Mutations in a nanobody designed against DNA polymerase III subunit delta

The target is DNA polymerase III subunit delta from Gammaproteobacteria.

Target sequence: MSDQAAGLRAWQRQRESWPLLVLGEPRRGALESLLSSLNERSGRRWAPVTLAEAPRAAPGHALLWVESRPVDATLDYRWLKRMAVDVGPLPTLLHLESAAISQARLDNLSVAARRFLGVELSQDPASWLMP

Starting nanobody, numbered sequentially along the chain: EVQLLESGGGEVQPGGSLRLSCAASGFTVSSDQMSWYRQAPGKQREWVSVILRSGNTWYAESVKGRFTISRDNAKNTLYLQMSSLRAEDTAVYYCVRYVRDRSGGGAGHEPYWGQGTLVTVKP

Predicted structure:
């Protein structure tokens, strides 16, 4: 218990923030803008963590940066699979790099993620917060 | 104050079974997403299983079909039923609670971890 209390004390310095696993490769400036918008929309302050940090941080929510022109048609699924393997299926919010990304692409990804990885994808923060 | 106390670990032969328990206090187990993690000697922590607020469950591929996560709301306890145990299942097992919101005024929103219970499957 005292060791758990010490761990809580370390997290108290960030007590107004929630760990958020960020999947994909957003530019640093774009991530900052995304988090500012997400904080406002969700009513929470999110502290981003990488996949490498995730086993230690044990985040309860993830966000996937969906590129409009991925180099590989399997890119998004591979990010979700790495998450599912390393920290389990987390409710994942899709952040679309572009409004031009087709809904069919997102639907196909959502079906595959749910069926094979147990990952629920959302475009709506409210659904994502309360899975 | 939130507390998580794991028990039920021990030594078993390959093919054996154990049930791990995580007795919770300071919150209701059905109110939050909860997981089991494990850490083998010299390795990183590894996710094992999750139970969502909805009751839906998911498992790491390495344990699927052999492990079952569940909870008993009357006893406020999370369980991991392990069967067909293998040497690679040897690890310290932790239950983990994810905080849904900060309405309780707690110090953090970070996951709470138990102290762990050791499972040893003899080679």
């Amino acid at each position: 218990m005292s060791d758990q209390a010490a761990g809580l004390r370390a997290w108290q310095r960030q007590r107004e923030s929630w760990p958020l696993l960020v999947l994909g490769e957003p530019r640093r400036g774009a991530l900052e803008s995304l988090l500012s918008s997400l904080n406002e929309r969700s009513g929470r302050r999110w502290a981003p963590v990488t996949l490498a940090e995730a086993p230690r941080a044990a985040p309860g929510h993830a966000l996937l940066w969906v590129e409009s022109r991925p180099v590989d048609a399997t890119l998004d699924y591979r990010w979700l699979k790495r998450m599912a393997v390393d920290v389990g299926p987390l409710p994942t919010l899709l952040h679309l790099e572009s409004a031009a990304i087709s809904q069919a692409r997102l639907d196909n990804l959502s079906v595959a993620a749910r069926r094979f990885l147990g990952v629920e994808l959302s475009q709506d923060p409210a659904s994502w917060l309360m899975p | 104050e939130v507390q998580l106390l794991e028990s039920g670990g021990g030594e078993v032969q390959p093919g054996g079974s154990l049930r791990l328990s995580c007795a919770a206090s300071g919150f209701t187990v059905s109110s939050d997403q909860m997981s089991w993690y494990r850490q083998a000697p010299g390795k990183q922590r590894e996710w094992v299983s999750v139970i969502l607020r909805s009751g839906n469950t998911w498992y790491a591929e390495s344990v699927k079909g052999r492990f079952t996560i569940s909870r008993d709301n009357a006893k406020n306890t999370l369980y991991l039923q392990m069967s067909s145990l293998r040497a690679e299942d040897t690890a310290v097992y932790y239950c983990v609670r994810y905080v849904r919101d900060r309405s309780g005024g707690g110090a953090g929103h970070e996951p709470y971890w138990g102290q762990g219970t050791l499972v040893t499957v003899k080679p």

All structures and outcomes here are computed, not measured, with each effect judged by comparing predicted interfaces.

Q: Hypothetically, would D to I at position 101, in CDR3, make this binder worse or better at binding the target?

A: Neither, by prediction. The aspartate only grazes target W18, whereas the hydrophobic isoleucine rests against it. The pose shifts, and binder R45 meets target R56. These added contacts bring no clear advantage, so the starting design is kept.

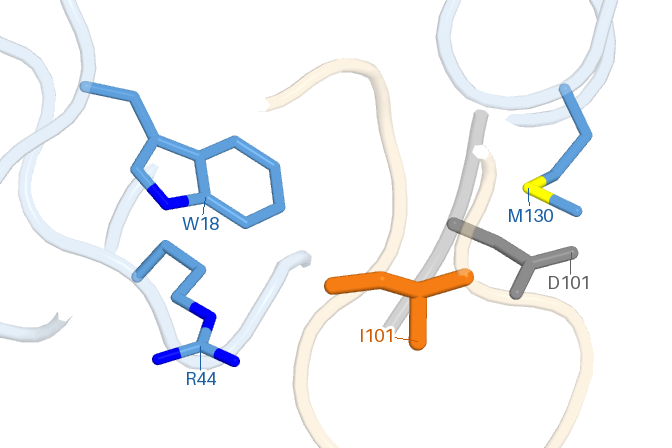
D to I at position 101, with the old side chain gray, the new one orange and target W18, R44 and M130 blue. In every panel, a dashed line is a polar contact in that particular model; the discussion ignores those that don't recur across predictions.

Q: Suppose L to R at position 52, in CDR2, were present. Would the nanobody become a poorer binder?

A: No, it is predicted to be a far better one. Leucine has no stable contact with the target, while arginine donates a hydrogen bond to the backbone of P89 in a target loop. A polar group probably suits this exposed backbone better than a hydrocarbon does. Although binder V50 loses its contact with target P89, the mutation is carried forward.

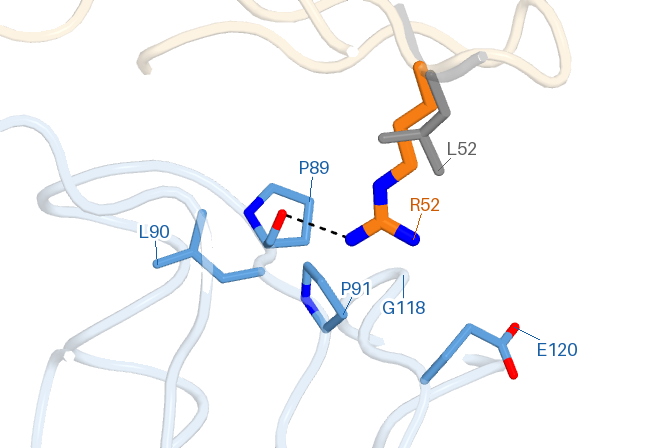
L to R at position 52, with target P89, P91 and G118.

Q: Briefly, what does R to T at position 52 do to binding?

A: It greatly impairs predicted binding. The hydrogen bond to target P89 disappears, and threonine finds no lasting partner, perhaps because its hydroxyl sits too close to the binder's own backbone. Binder V50 returns to target P89 and binder W47 picks up target V85, but these contacts do not compensate. R52 stays.

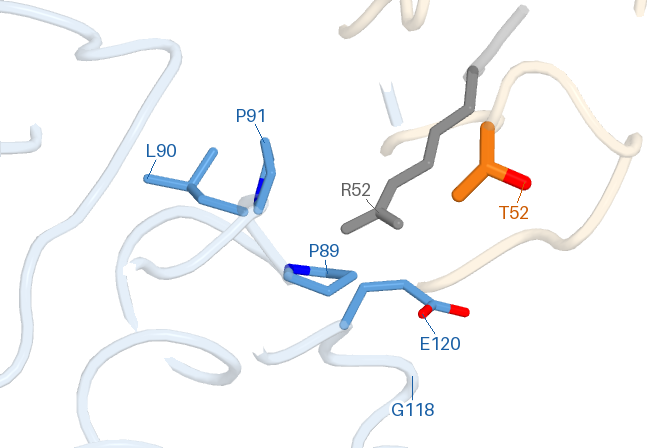
R to T at position 52, with target P89, P91 and G118.

Q: Would the variant with W to I at position 58, in CDR2, be a stronger or a weaker candidate for binding?

A: Far weaker, the prediction suggests. Tryptophan lies against target P89, L117 and G118. With isoleucine, the binder cannot be placed reliably on the target, so its new contacts are unknown. A small branched side chain probably cannot replace the broad face of the ring, and W58 is retained.

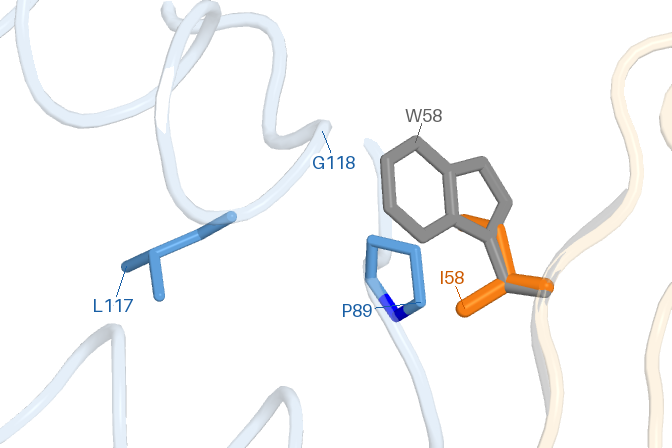
W to I at position 58, laid onto the earlier design's pose, with target P89, L117 and G118.

Q: What is the expected affinity change for W to Y at position 58?

A: None to speak of. Tyrosine keeps the contacts with target P89 and G118 while giving up L117. Aromatic rings often stack well against proline and glycine, and the contrast with isoleucine suggests that a flat ring is what matters here. The best design so far keeps W58.

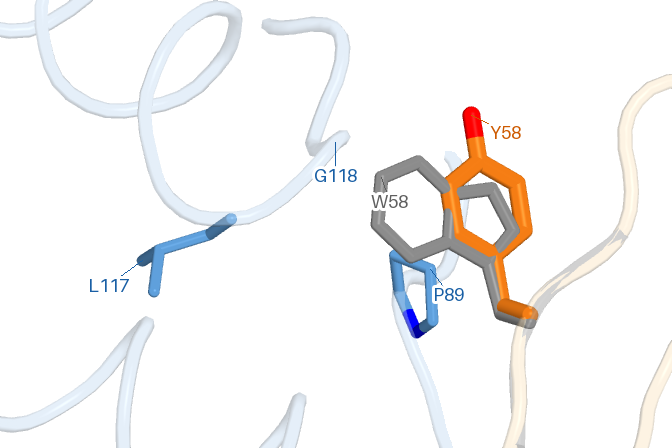
W to Y at position 58, with target P89, L117 and G118.

Q: Hypothetically, would Q to R at position 33, in CDR1, make binding worse or better?

A: Better, as modelled. Glutamine only brushes target G60, L90 and P91. Arginine hydrogen-bonds to the backbone of G60 and lies against G60 and P91, so its greater reach plausibly explains the gain. Meanwhile, binder R52 moves its hydrogen bond from target P89 to the backbone of G118, binder V50 regains target P89, and binder W47 leaves target D86. R33 joins R52 in the best design so far.

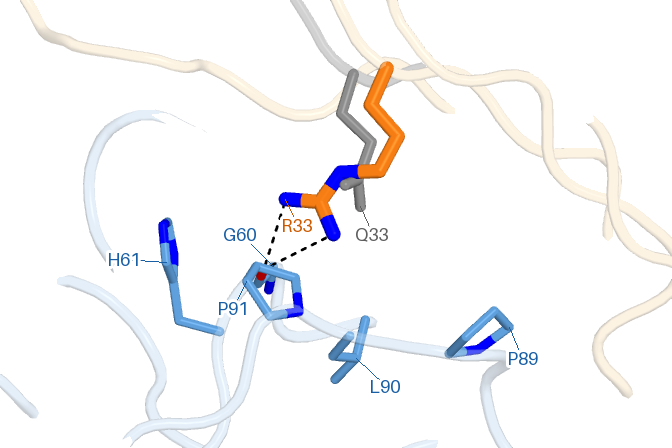
Q to R at position 33, with target G60, L90 and P91.

Q: Suppose Y to M at position 98, in CDR3, were present. Would the nanobody become a poorer binder?

A: Yes, a far poorer one in the prediction. Tyrosine sits against target P59 and G60, while methionine touches A58 instead. Binder R33 also stops packing against target G60, though binder W47 regains target D86. The rigid ring may both cover this target loop and help seat R33, which a flexible chain would do less well. Y98 stays.

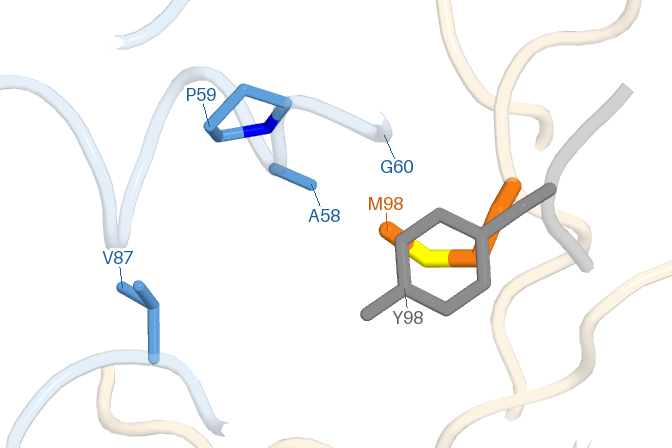
Y to M at position 98, with target A58, P59 and G60.

Q: In short, how does R to Y at position 52 affect binding?

A: It has little predicted effect. Arginine's hydrogen bond to the backbone of target G118 gives way to one from tyrosine to the backbone of P89, and the ring touches target P131. Binder R33 and R53 gain hydrogen bonds to the target backbone at P131 and M130, respectively. A positive charge at position 52 thus seems dispensable, but with no clear gain, R52 remains.

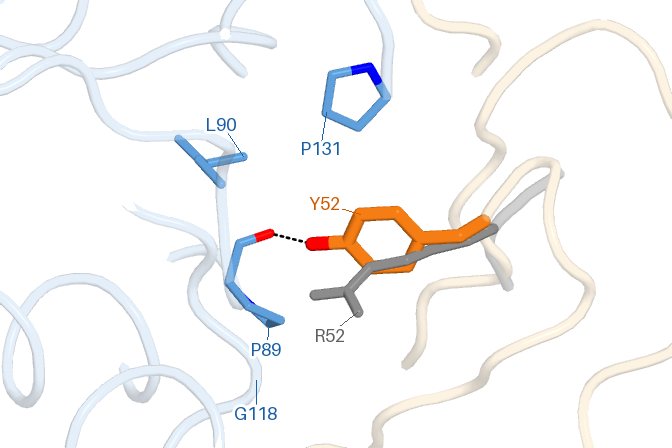
R to Y at position 52, with target P89, G118 and P131.

Q: Would the variant with P to R at position 111, in CDR3, be a stronger or a weaker candidate?

A: Much weaker, by prediction. Proline rests against target A58, and the arginine variant yields no trustworthy pose from which to read contacts. Proline's compact ring may fit this spot and hold CDR3 in shape, roles that a long, charged side chain would fill poorly. P111 is kept.

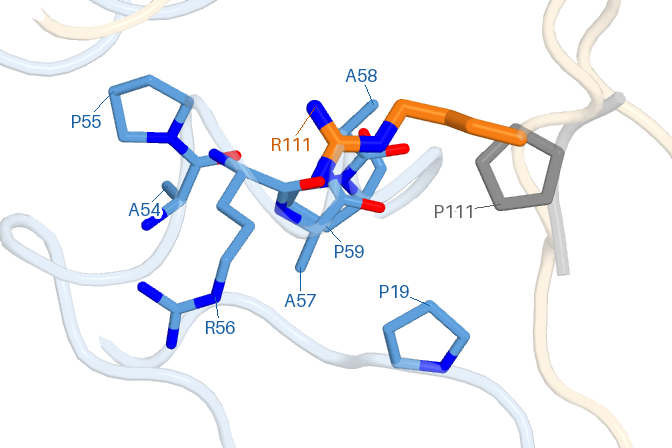
P to R at position 111, laid onto the earlier design's pose, with target P19, R56 and A58.

Q: What affinity change is expected for H to Y at position 109, in CDR3?

A: A large predicted decrease. In the best design so far, histidine hydrogen-bonds to the backbone of target R15 and E16 and lies along E16, S17 and W18. Tyrosine instead meets target H61 and P131 in a shifted pose. Some contacts form elsewhere, but binder R52 loses its bond to target G118, and binder W47 and W58 lose target P89 and L117, respectively. The larger ring seems unable to reproduce histidine's hydrogen bonds, and H109 stays.

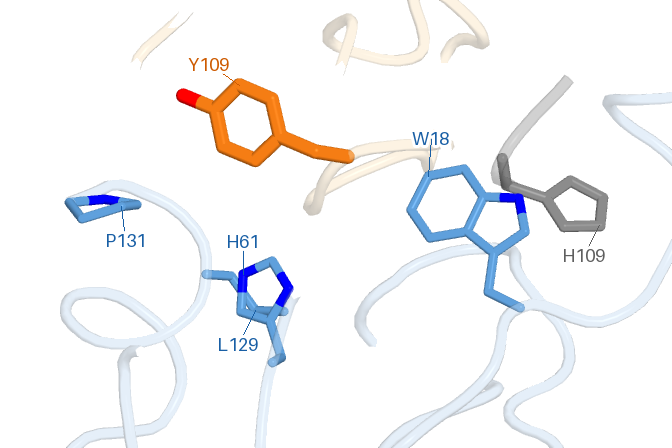
H to Y at position 109, with the old binder laid onto the new pose beside target W18, H61 and P131.

Q: Hypothetically, would H to F at position 109 make binding worse or better?

A: Worse, as computed. The pose shifts again, with phenylalanine against target H61, L129 and P131. Its ring cannot make histidine's hydrogen bonds, and despite gains elsewhere, binder W47 and V50 both lose target P89. Together with the tyrosine variant, this suggests that the position needs histidine's small polar ring more than aromatic bulk. H109 is retained.

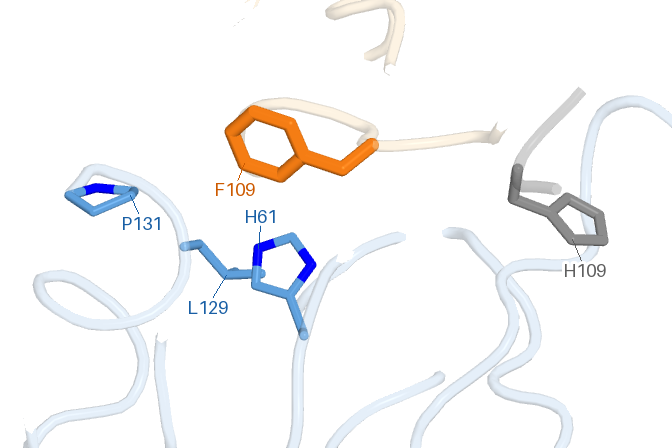
H to F at position 109, with the old binder laid onto the new pose beside target H61, L129 and P131.

Q: Suppose R to Y at position 100, in CDR3, were present. Would the nanobody become a poorer binder?

A: Yes, it is expected to be poorer. The backbone of binder R100 hydrogen-bonds to target R44, whereas tyrosine lacks that bond and leans on target P131. Binder R45 gains a bond to the backbone of target R56, and binder P111 reaches target P19, without making up the loss. Because the lost bond comes from the binder's backbone, the side chain may act indirectly through the shape of the loop. R100 stays.

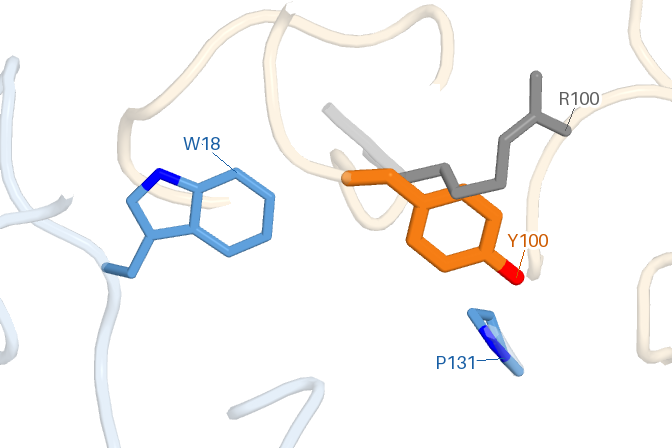
R to Y at position 100, with target W18 and P131.

Q: Briefly, what does E to Y at position 110, in CDR3, do to binding?

A: It improves predicted binding. Glutamate has no consistent partner, while tyrosine settles against target W18, whose aromatic surface probably suits a ring better than a carboxylate. The pose also shifts. Binder Y98 now touches target A58 and hydrogen-bonds to its backbone, and binder W47 trades target P89 for D86, while binder V50 and W58 lose some packing. The benefit may come partly from this rearrangement. Y110 is carried forward.

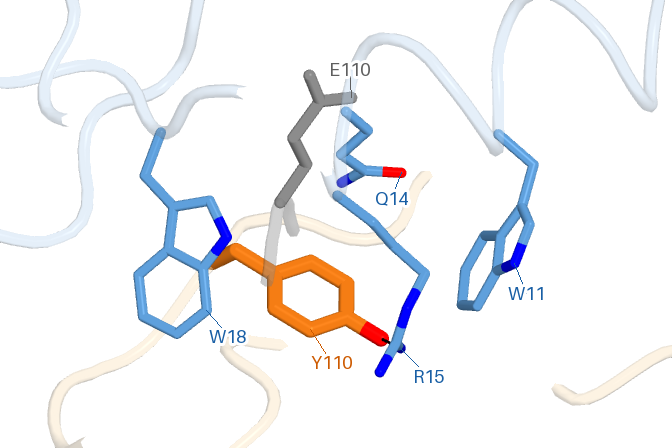
E to Y at position 110, with the old binder laid onto the new pose beside target W11, Q14, R15 and W18.

Q: Would the variant with G to V at position 108, in CDR3, be a stronger or a weaker candidate?

A: Weaker, it seems from the prediction. Glycine only skims target W18, H61 and L129, while valine presses against W18, R44, W46 and L129. Binder A107 gains a backbone hydrogen bond to target L129, but binder D101 loses its packing against target R44, binder S103 its bond to R44, and binder R33 its contact with target P91. The added bulk may displace more useful interactions, and G108 is kept.

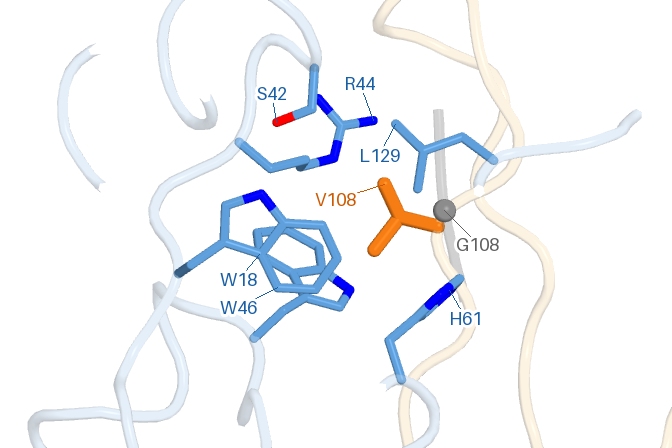
G to V at position 108, with target W18, R44, W46 and L129.

Q: What is the expected affinity change for R to N at position 52?

A: Essentially none. Asparagine makes no steady replacement for the hydrogen bond to target G118, and binder R33 slips off target P91. The contacts do not explain why asparagine is tolerated when leucine and threonine fare so poorly, though those two appear only in designs without R33 and Y110. R52 stays.

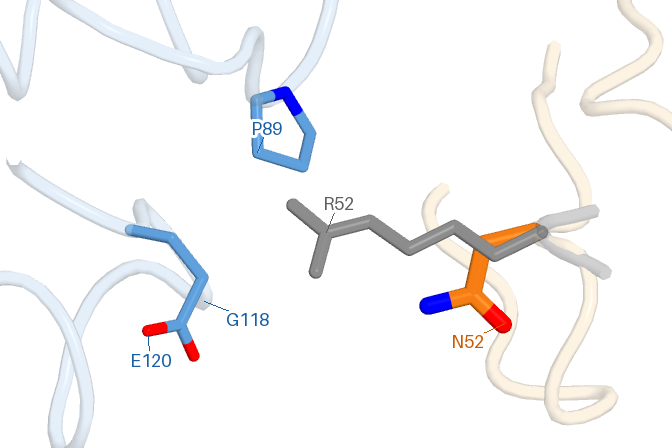
R to N at position 52, with target P89, G118 and E120.

The best design overall carries Q to R at position 33, L to R at position 52 and E to Y at position 110. It is predicted to bind far better than the starting design, and its interface is modelled with confidence.

Final sequence: EVQLLESGGGEVQPGGSLRLSCAASGFTVSSDRMSWYRQAPGKQREWVSVIRRSGNTWYAESVKGRFTISRDNAKNTLYLQMSSLRAEDTAVYYCVRYVRDRSGGGAGHYPYWGQGTLVTVKP

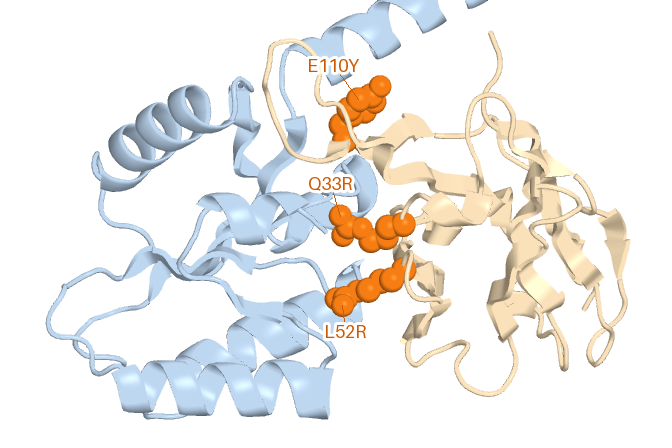
The whole final complex, with the target pale blue, the binder pale orange and the side chains that differ from the start as orange spheres.

Against this target, the predictions favor rings laid on its loops and on W18, together with polar groups that reach its backbone. On the binder, that means tryptophan or tyrosine at 58 for target P89 and G118, tyrosine at 98 and proline at 111 around target A58, and tyrosine at 110 for target W18. Arginine at 33 reaches the backbone of target G60, while position 52 accepts arginine, tyrosine or asparagine, all with polar groups farther out than threonine's. Binder framework residues Y37, R45, W47 and W113 add packing, though no variant tests them.

Within CDR3, the predictions also favor keeping R100, G108 and H109, the last of which hydrogen-bonds to target H61 in the final design. They disfavor leucine or threonine at 52, isoleucine at 58, methionine at 98, tyrosine at 100, valine at 108, larger rings at 109 and arginine at 111. Extra packing in CDR3 appears to be a poor trade when it costs the hydrogen bonds to target R44.